User: The target is purine nucleoside phosphorylase from a Gammaproteobacteria bacterium.

Target sequence: MIHKLLIKPDQLLGNGVTSFMLTKAYFERHSSELRESRSLEDFVGSKLGVPIVWLDQVHGSKVGSVHASTEDLIDACDGLYTEEENIALAIKTADCLPLILSSKEGTELSALHVGWKGLQKGIVENAILKFKCVTENLVAWLAPCISSENYEVGEDVYTLFVNSDSQSISSFISSSNNGKWLFSLKQECIRRLQRLGIEVISNQFCTFKDEDLFYSYRKNTSLKRMVTLTWRKNEK

Starting minibinder: MLSINGLSPASVAVLRDFLGLDEDEDEALLEEYASAFNPSNLEEMAEAYASGEAERWAERRARRRARRRGRRDSWWDDDR

Backbone model:
């Protein structure tokens, strides 16, 4: 069976917006060329044809603004926001949640690397504060991430979320292992978005389970990454 | 050359290269993946590729990454 090379949202996020994840299957189809490249970033850059701004992902909550003069990396940011055309925002993941936010008019974009630490510290809320439009004019796309049945976390993680917001309990289920919890990055992110009136587009993939499509750190400590990309170009 | 979804032959060619598809592979796959792109974006990718602009952006990224290699956030470093 031919596996998906790209995973895209089920509907366009905004006018002139392009968004997709490059899967494991994509990179394996390019394996010879990728091995000859100096880095993942060099390979993707050589294929895309637009400038790319990458995250310096530290599992924090900082969202940096991208302008035409921005270099190709912003220090210690797990999120990017832009109003610029033809500058791609890139997220590297193996189990963490790539989140794309767009205004429906396609005039504002954000790309977030969402792990449990950044989520708990408010990266989603920080990104939303960058937008000039009202939250009801936003669309969110959750790209594939690890699902809760494969994402066991400790009591410390549970306590941090529930002490901060008691409603976060709905994103946790007791694990069969004593003192452990199964955590849904996806559900907690959806909950935070929907309470602000933001339309959410998601999927049924699990990066741990669907090993033909995804690299997983939790499953086999993979150092390889999927890449989620977004950029905008309004029609002239 | 055939137009797919109203795309120019140059845009189709760059899409095939981007996806790693041979000329013999199914046009249905091209149509499926072409829908992931705004057509103007594919045309601009084709133009940037022909002009060498894509290589210049990749080179800028390589220089930046070399300056950053002391970072400890290893999830993002892939030394293939």
């Amino acid at each position: 069976m031919i596996h998906k090379l790209l995973i895209k949202p089920d509907q366009l996020l905004g006018n002139g917006v392009t968004s997709f994840m490059l899967t494991k299957a994509y990179f394996e189809r390019h394996s010879s060329e990728l091995r000859e490249s100096r880095s993942l970033e060099d390979f993707v850059g050589s294929k895309l044809g637009v400038p790319i701004v990458w995250l310096d992902q530290v599992h924090g909550s900082k969202v940096g603004s991208v302008h035409a003069s921005t270099e190709d990396l912003i220090d210690a940011c797990d999120g990017l926001y832009t109003e610029e055309e033809n500058i791609a925002l890139a997220i590297k993941t193996a189990d963490c949640l790539p989140l794309i936010l767009s205004s429906k008019e396609g005039t504002e974009l954000s790309a977030l690397h969402v792990g449990w630490k950044g989520l708990q510290k408010g990266i989603v809320e920080n990104a939303i504060l960058k937008f000039k439009c009202v939250t009801e004019n936003l669309v969110a796309w959750l790209a594939p991430c690890i699902s809760s049945e494969n994402y066991e976390v400790g009591e410390d993680v549970y306590t941090l979320f529930v002490n901060s917001d008691s409603q976060s309990i709905s994103s946790f289920i007791s694990s069969s292992n004593n003192g452990k919890w199964l955590f849904s990055l996806k559900q907690e992110c959806i909950r935070r978005l929907q309470r602000l009136g933001i339309e959410v587009i998601s999927n049924q993939f699990c990066t741990f389970k669907d090993e033909d499509l995804f690299y997983s750190y939790r499953k086999n400590t993979s150092l390889k990454r999927m890449v989620t990309l977004t950029w905008r170009k309004n029609e002239k | 050359m055939l137009s797919i979804n109203g795309l120019s032959p140059a845009s189709v060619a760059v899409l095939r290269d981007f996806l790693g598809l041979d000329e013999d592979e199914d046009e249905a796959l091209l149509e499926e993946y072409a829908s992931a792109f705004n057509p103007s974006n594919l045309e601009e990718m084709a133009e940037a590729y022909a002009s060498g602009e894509a290589e210049r952006w990749a080179e800028r990224r390589a220089r930046r990454r070399a300056r950053r290699r002391g970072r400890r956030d290893s999830w993002w470093d892939d030394d293939r």

All structures and outcomes here are computed predictions, with no binding measurements behind them.

The first binder variant is Leu19→Gln/Leu29→Phe/Ala54→Asn/Trp57→Asp. What happens?

Reply: Leu19 starts against target Leu5 and Leu6, and Trp57 against target Pro51; the other two make only glancing contact. The variant scores far below the starting design, which remains the template for further swaps. No reliable pose emerges. Making two hydrophobic contacts polar probably hurts, though no single swap can be blamed.

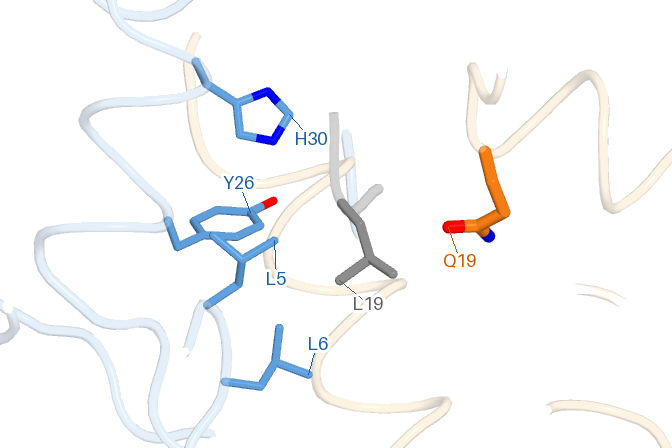
Leu19→Gln overlaid on the earlier pose, with the old side chain gray, the new one orange and target Leu5, Leu6, Tyr26 and His30 blue. These views use one predicted model apiece and draw its polar contacts as dashes; some don't hold up in repeat predictions, and the text doesn't count them.

User: What about Glu32→Asp? The glutamate just grazes target Lys4 and Lys8.

Reply: It is predicted to be harmless, and the template stays. The pose shifts and Asp32 meets target Met1. A shorter acid apparently serves equally well at this peripheral position.

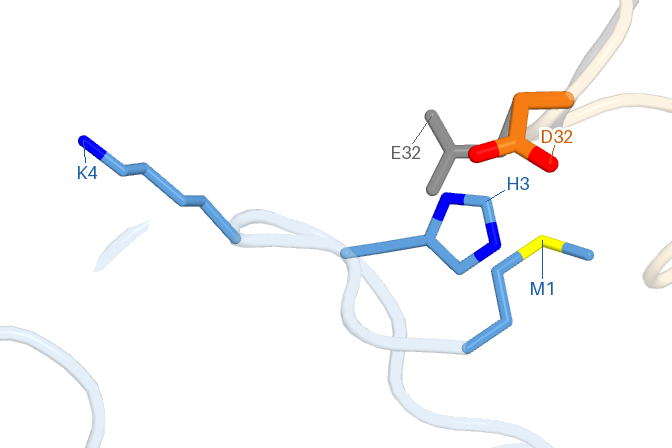
Glu32→Asp beside target Met1, His3 and Lys4.

User: And Phe18→Lys? The ring sits among target Leu6, Phe20, Leu22, Tyr26, Lys47 and Leu48, while its backbone hydrogen-bonds to Tyr26 and His30.

Reply: The calculation strongly disfavors it and cannot place the binder with confidence. This largely hydrophobic pocket probably needs the ring's bulk, and burying a charge there would be costly.

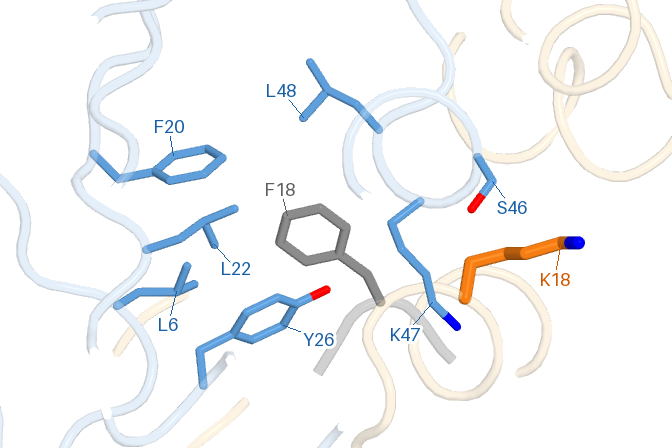
Phe18→Lys among target Leu6, Phe20, Leu22 and Tyr26.

User: How does Ala36→Arg/Arg71→Lys fare? Ala36 rests against target Lys8, and loop residue Arg71 has no lasting partner.

Reply: It scores below the template, with no dependable pose. A bulky positive side chain beside target Lys8 is a plausible cause, but that swap is not tested alone.

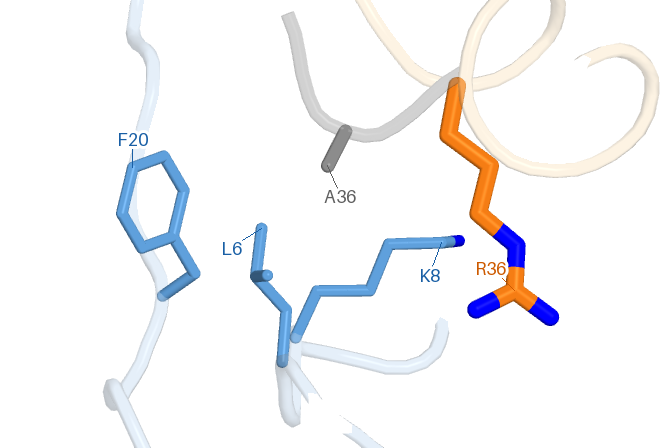
Ala36→Arg overlaid on the earlier pose, near target Leu6, Lys8 and Phe20.

User: Next is Tyr33→Phe/Asn38→Gln. Tyr33 lies against target Leu5 and Leu6, hydrogen-bonding to Leu5's backbone. Binder Asn38 touches target Gly16 and bonds to Thr18 and Glu235.

Reply: This scores level with the template and is not kept. Phe33 retains the packing without the hydrogen bond, and Gln38 trades its old bonds for one to the target's Gly16 backbone. The preserved ring and replacement bond may be enough here.

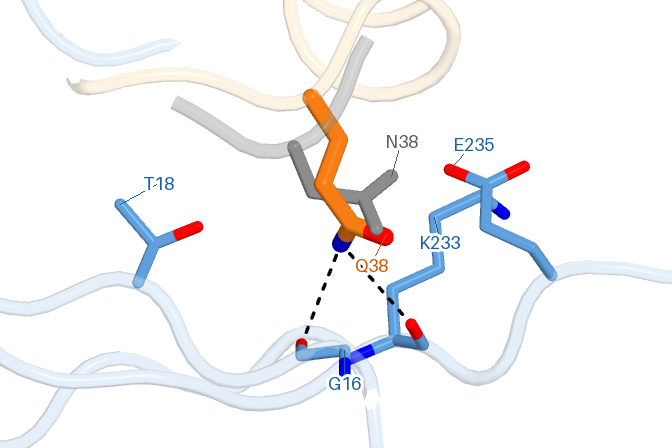
Asn38→Gln near target Gly16, Thr18 and Glu235.

User: What does Glu59→Gln do, at a helix 4 position without stable target contact?

Reply: The calculation is indifferent. Although the pose moves, Gln59 finds no steady partner either, which probably explains why the charge matters little.

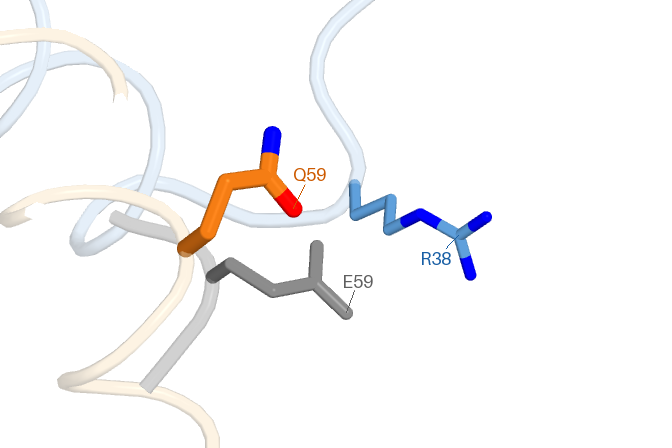
Glu59→Gln with target Arg38.

User: And Arg64→Leu/Asp73→Trp? Arg64 brushes target Glu71 and Asp72, while Asp73 has no regular contact.

Reply: The pair is predicted to be harmless, without displacing the template. Leu64 settles against target Glu71 in a shifted pose. Trp73 stays unengaged, so its large surface seems to add nothing.

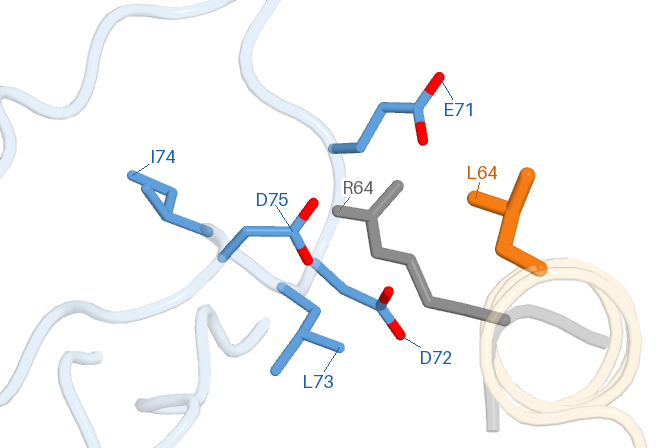
Arg64→Leu beside target Glu71 and Asp72.

User: Consider Leu21→Ile/Ala58→Tyr/Glu59→Gln/Arg64→Met. Ala58 touches target Ser46, Leu21 skims target Leu5 and Arg29, and the other two have little or no contact.

Reply: The variant scores about the same, so the template stands. Tyr58 reaches target Asp42, Met64 meets target Glu71, and Ile21 remains marginal. These rearranged surface contacts appear to bring no net benefit.

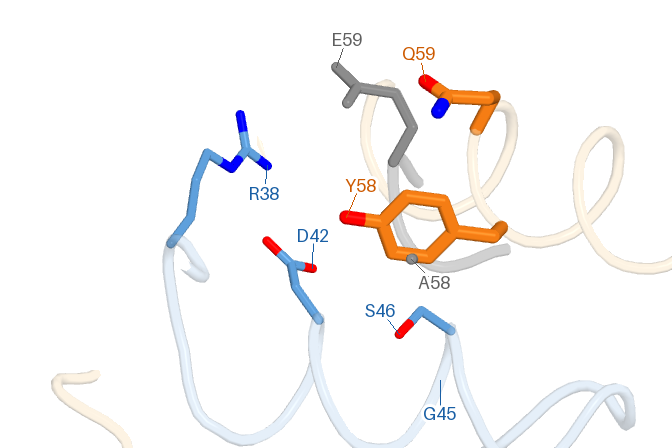
Ala58→Tyr/Glu59→Gln near target Arg38, Asp42 and Ser46.

User: What about Phe18→Leu/Asn41→Glu/Arg68→Gly/Arg71→Gly? Phe18 fills its pocket, and Asn41 bonds to target Thr18 and touches Trp231. The arginines make little contact.

Reply: This is predicted to be harmful, and the pose is uncertain. Leucine may underfill the pocket, Glu41 cannot donate a side-chain hydrogen bond, and glycine may loosen helix 4. Their effects cannot be separated.

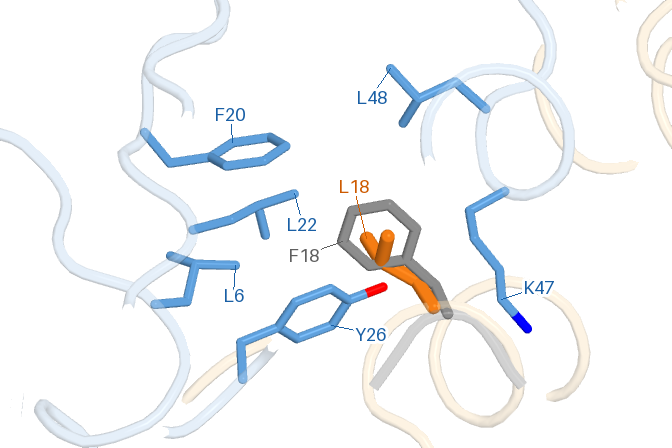
Phe18→Leu among target Leu6, Phe20, Tyr26 and Leu48.

User: How about Arg64→Leu/Arg65→Lys/Asp73→Ala/Asp78→Glu? Only Arg65 has substantial contact, against target Glu41.

Reply: It is neither favored nor disfavored, and is not adopted. Lys65 forms a salt bridge with target Glu41, while the others remain marginal or free. Competition from water may limit what that bridge is worth.

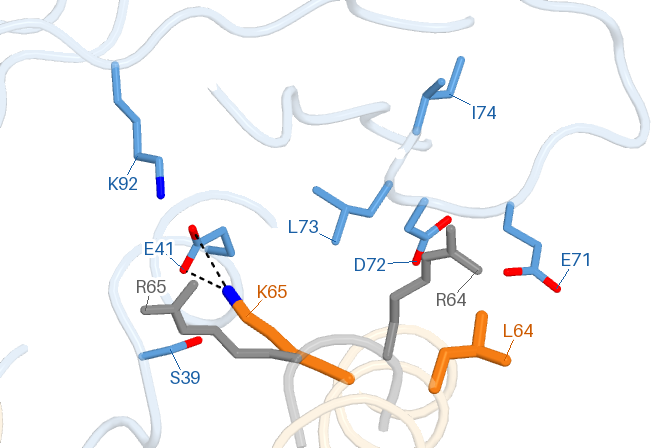
Arg64→Leu/Arg65→Lys near target Glu41, Glu71 and Asp72.

User: What does Phe18→Glu do in the pocket lined by target Leu6, Phe20 and Tyr26?

Reply: It scores below the template and yields no trustworthy pose. As with lysine, the likely problem is a charge replacing a ring in nonpolar surroundings.

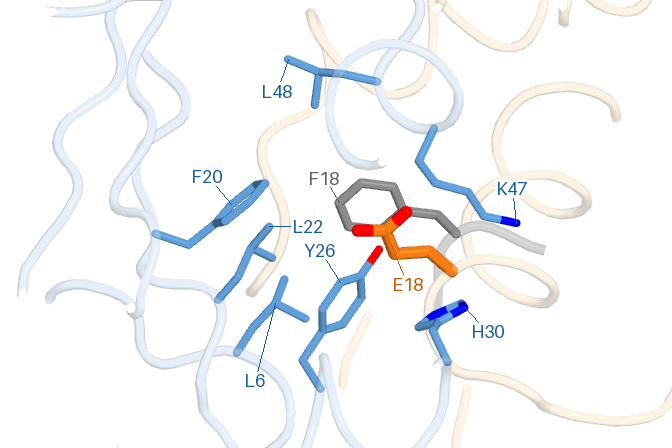
Phe18→Glu overlaid on the earlier pose, among target Leu6, Phe20, Tyr26 and Lys47.

User: Next comes Leu21→Phe/Glu44→Gln/Ala58→Val/Asp78→Arg. Glu44 forms a salt bridge with target Lys233, and Ala58 touches target Ser46. Leu21 grazes target Leu5 and Arg29, as Asp78 does target Leu223 and Arg225.

Reply: The calculation favors this variant, which becomes the template. In a shifted pose, Phe21 lies against target Ile2, Leu5 and Arg29. Gln44 gives up the salt bridge but hydrogen-bonds to target Asn86 and touches Val50 and Lys233. Binder Val58 covers target Gly45 and Ser46, while Arg78 has no steady partner. Fuller nonpolar packing may explain the gain, though the credit belongs to the whole set.

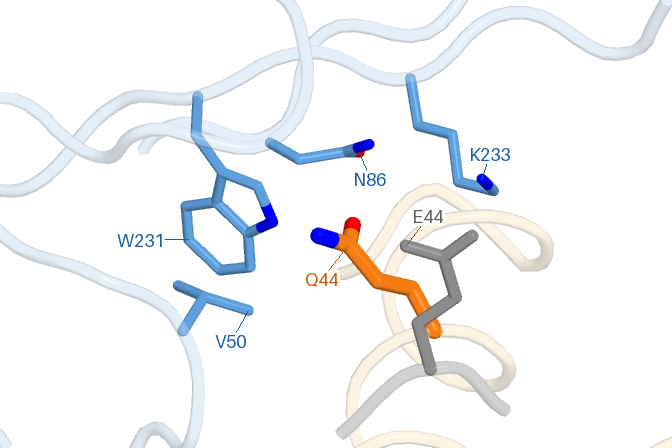
Glu44→Gln beside target Val50, Asn86 and Lys233.

User: On that template, what about Ala62→Ser? The alanine hardly reaches target Arg38 and Asp42.

Reply: It is predicted to be harmless but is not carried forward. Ser62 hydrogen-bonds to target Asp42, and binder Trp76 picks up target Leu34, Arg35 and Lys224. The added contacts leave the flat result unexplained.

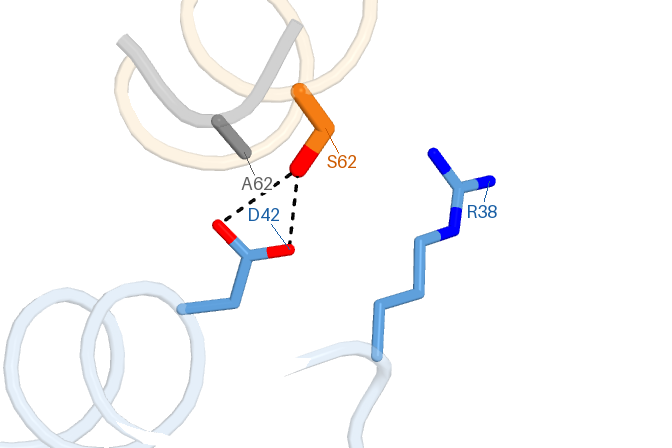
Ala62→Ser near target Arg38 and Asp42.

User: And Tyr33→Phe/Asp79→Val? Tyr33 now hydrogen-bonds to the backbone of target His3, Lys4 and Leu5; Asp79 has no persistent contact.

Reply: The pair is disfavored by the calculation. Phe33 still lies along the target's N-terminal segment but loses those bonds, and Val79 remains unengaged. The hydroxyl may matter more than it did earlier, when it bonded only to target Leu5, although an effect from position 79 cannot be excluded.

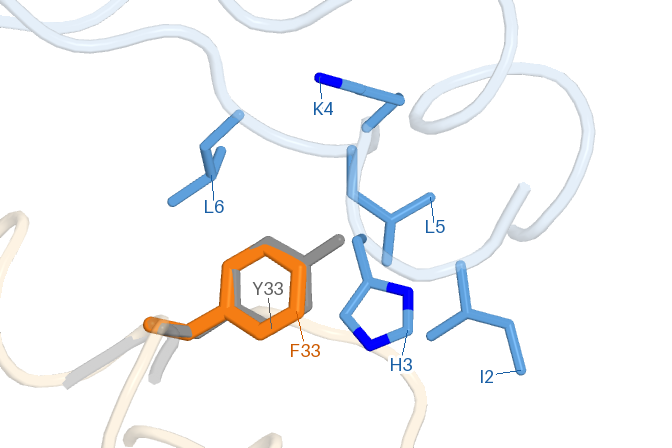
Tyr33→Phe along target Ile2 through Leu6.

User: What happens with Tyr49→His? This helix 3 tyrosine bonds to the target's Ser46 backbone and rests on Gly49.

Reply: It scores above the template and replaces it. His49 keeps the hydrogen bond without the Gly49 packing, and binder Trp76 gains contact with target Leu34. A smaller polar ring may fit more easily, but the contacts give no clear explanation.

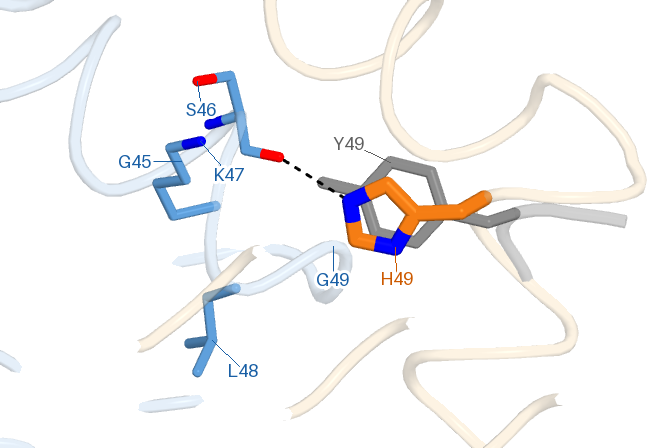
Tyr49→His beside target Ser46, Lys47 and Gly49.

User: How about Asn38→Thr/Asn41→Gln? Both asparagines hydrogen-bond to target Thr18, the first through its backbone, and they touch target Gly16 and Trp231 respectively.

Reply: Together they are predicted to be helpful, and both swaps enter the template. Thr38 bonds to target Glu235 instead. Gln41 keeps target Thr18 and Trp231, adding a bond to the Gly16 backbone and contact with Lys233. Its longer reach may complement the compact threonine, extending the polar network.

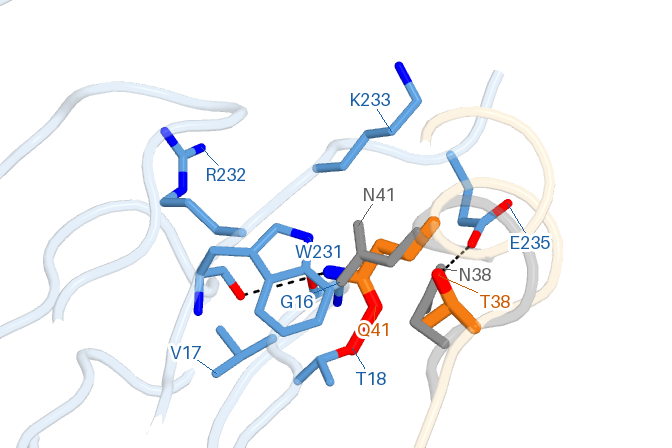
Asn38→Thr/Asn41→Gln near target Gly16, Thr18, Trp231 and Glu235.

User: And Ala48→Glu/Asp79→Tyr? Ala48 sits against target Gly49, and Asp79 now hydrogen-bonds to target Ser222.

Reply: This variant scores below the template. Glu48 only grazes target Gly49, and Tyr79 loses the bond, scarcely reaching target Leu40. Binder Arg65 gains salt bridges, but His49 loses a bond to the target's Lys47 backbone. Either a poor fit for glutamate or the lost tail contact could be responsible.

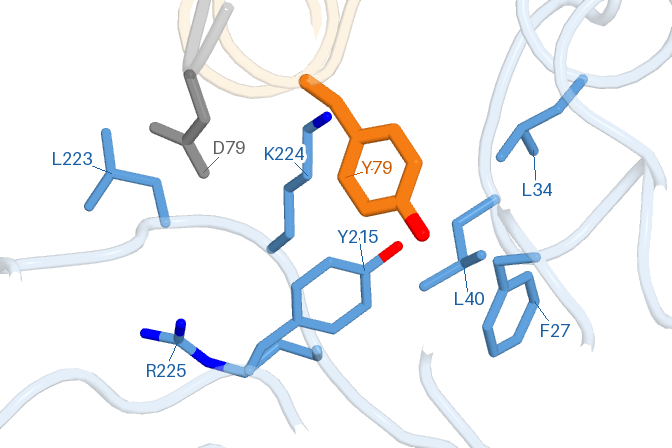
Asp79→Tyr with the old binder overlaid on the new pose, near target Leu40, Leu223 and Lys224.

User: Which design comes out best overall?

Reply: The one carrying Leu21→Phe/Asn38→Thr/Asn41→Gln/Glu44→Gln/Tyr49→His/Ala58→Val/Asp78→Arg. It scores far above the start, with a confidently predicted interface.

Final sequence: MLSINGLSPASVAVLRDFLGFDEDEDEALLEEYASAFTPSQLEQMAEAHASGEAERWVERRARRRARRRGRRDSWWDRDR

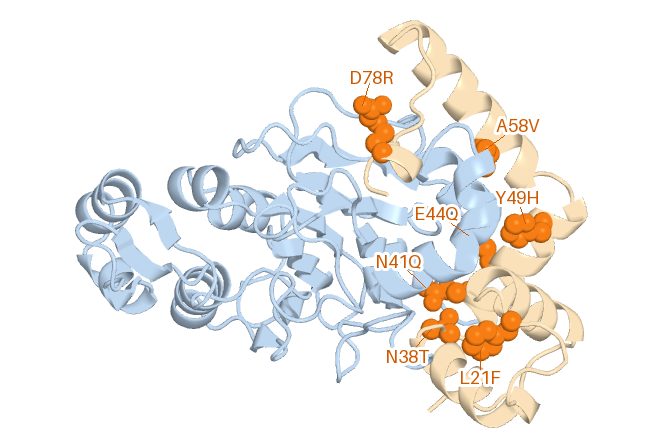
The final complex, with the target pale blue, the binder pale orange and side chains changed from the start as orange spheres.

User: What does this target want from a binder?

Reply: The predictions favor a hydrophobic center, with binder Phe18 in the pocket around target Leu6, Phe20, Leu22 and Tyr26. Binder Leu19, Phe21 and Tyr33 cover the target's N-terminal segment, where the tyrosine also bonds to the backbone. Phe37 rests on target Phe20 and Trp231, and Trp57 on target Pro51.

Around that center, they favor uncharged polar side chains at binder positions 38, 41, 44 and 49, and compact nonpolar ones at 48 and 58, facing target glycines. Of the retained swaps, only Tyr49→His is tested alone.

They argue most directly against a charge at binder position 18. Combined swaps also suggest avoiding polar replacements at 19 and 57, large charged residues at 36 and 48, and loss of Asp79 or the Tyr33 hydroxyl in the later pose. Swaps tried at 32, 59, 62, 64, 65 and 73 make little predicted difference, even when they add a hydrogen bond or salt bridge.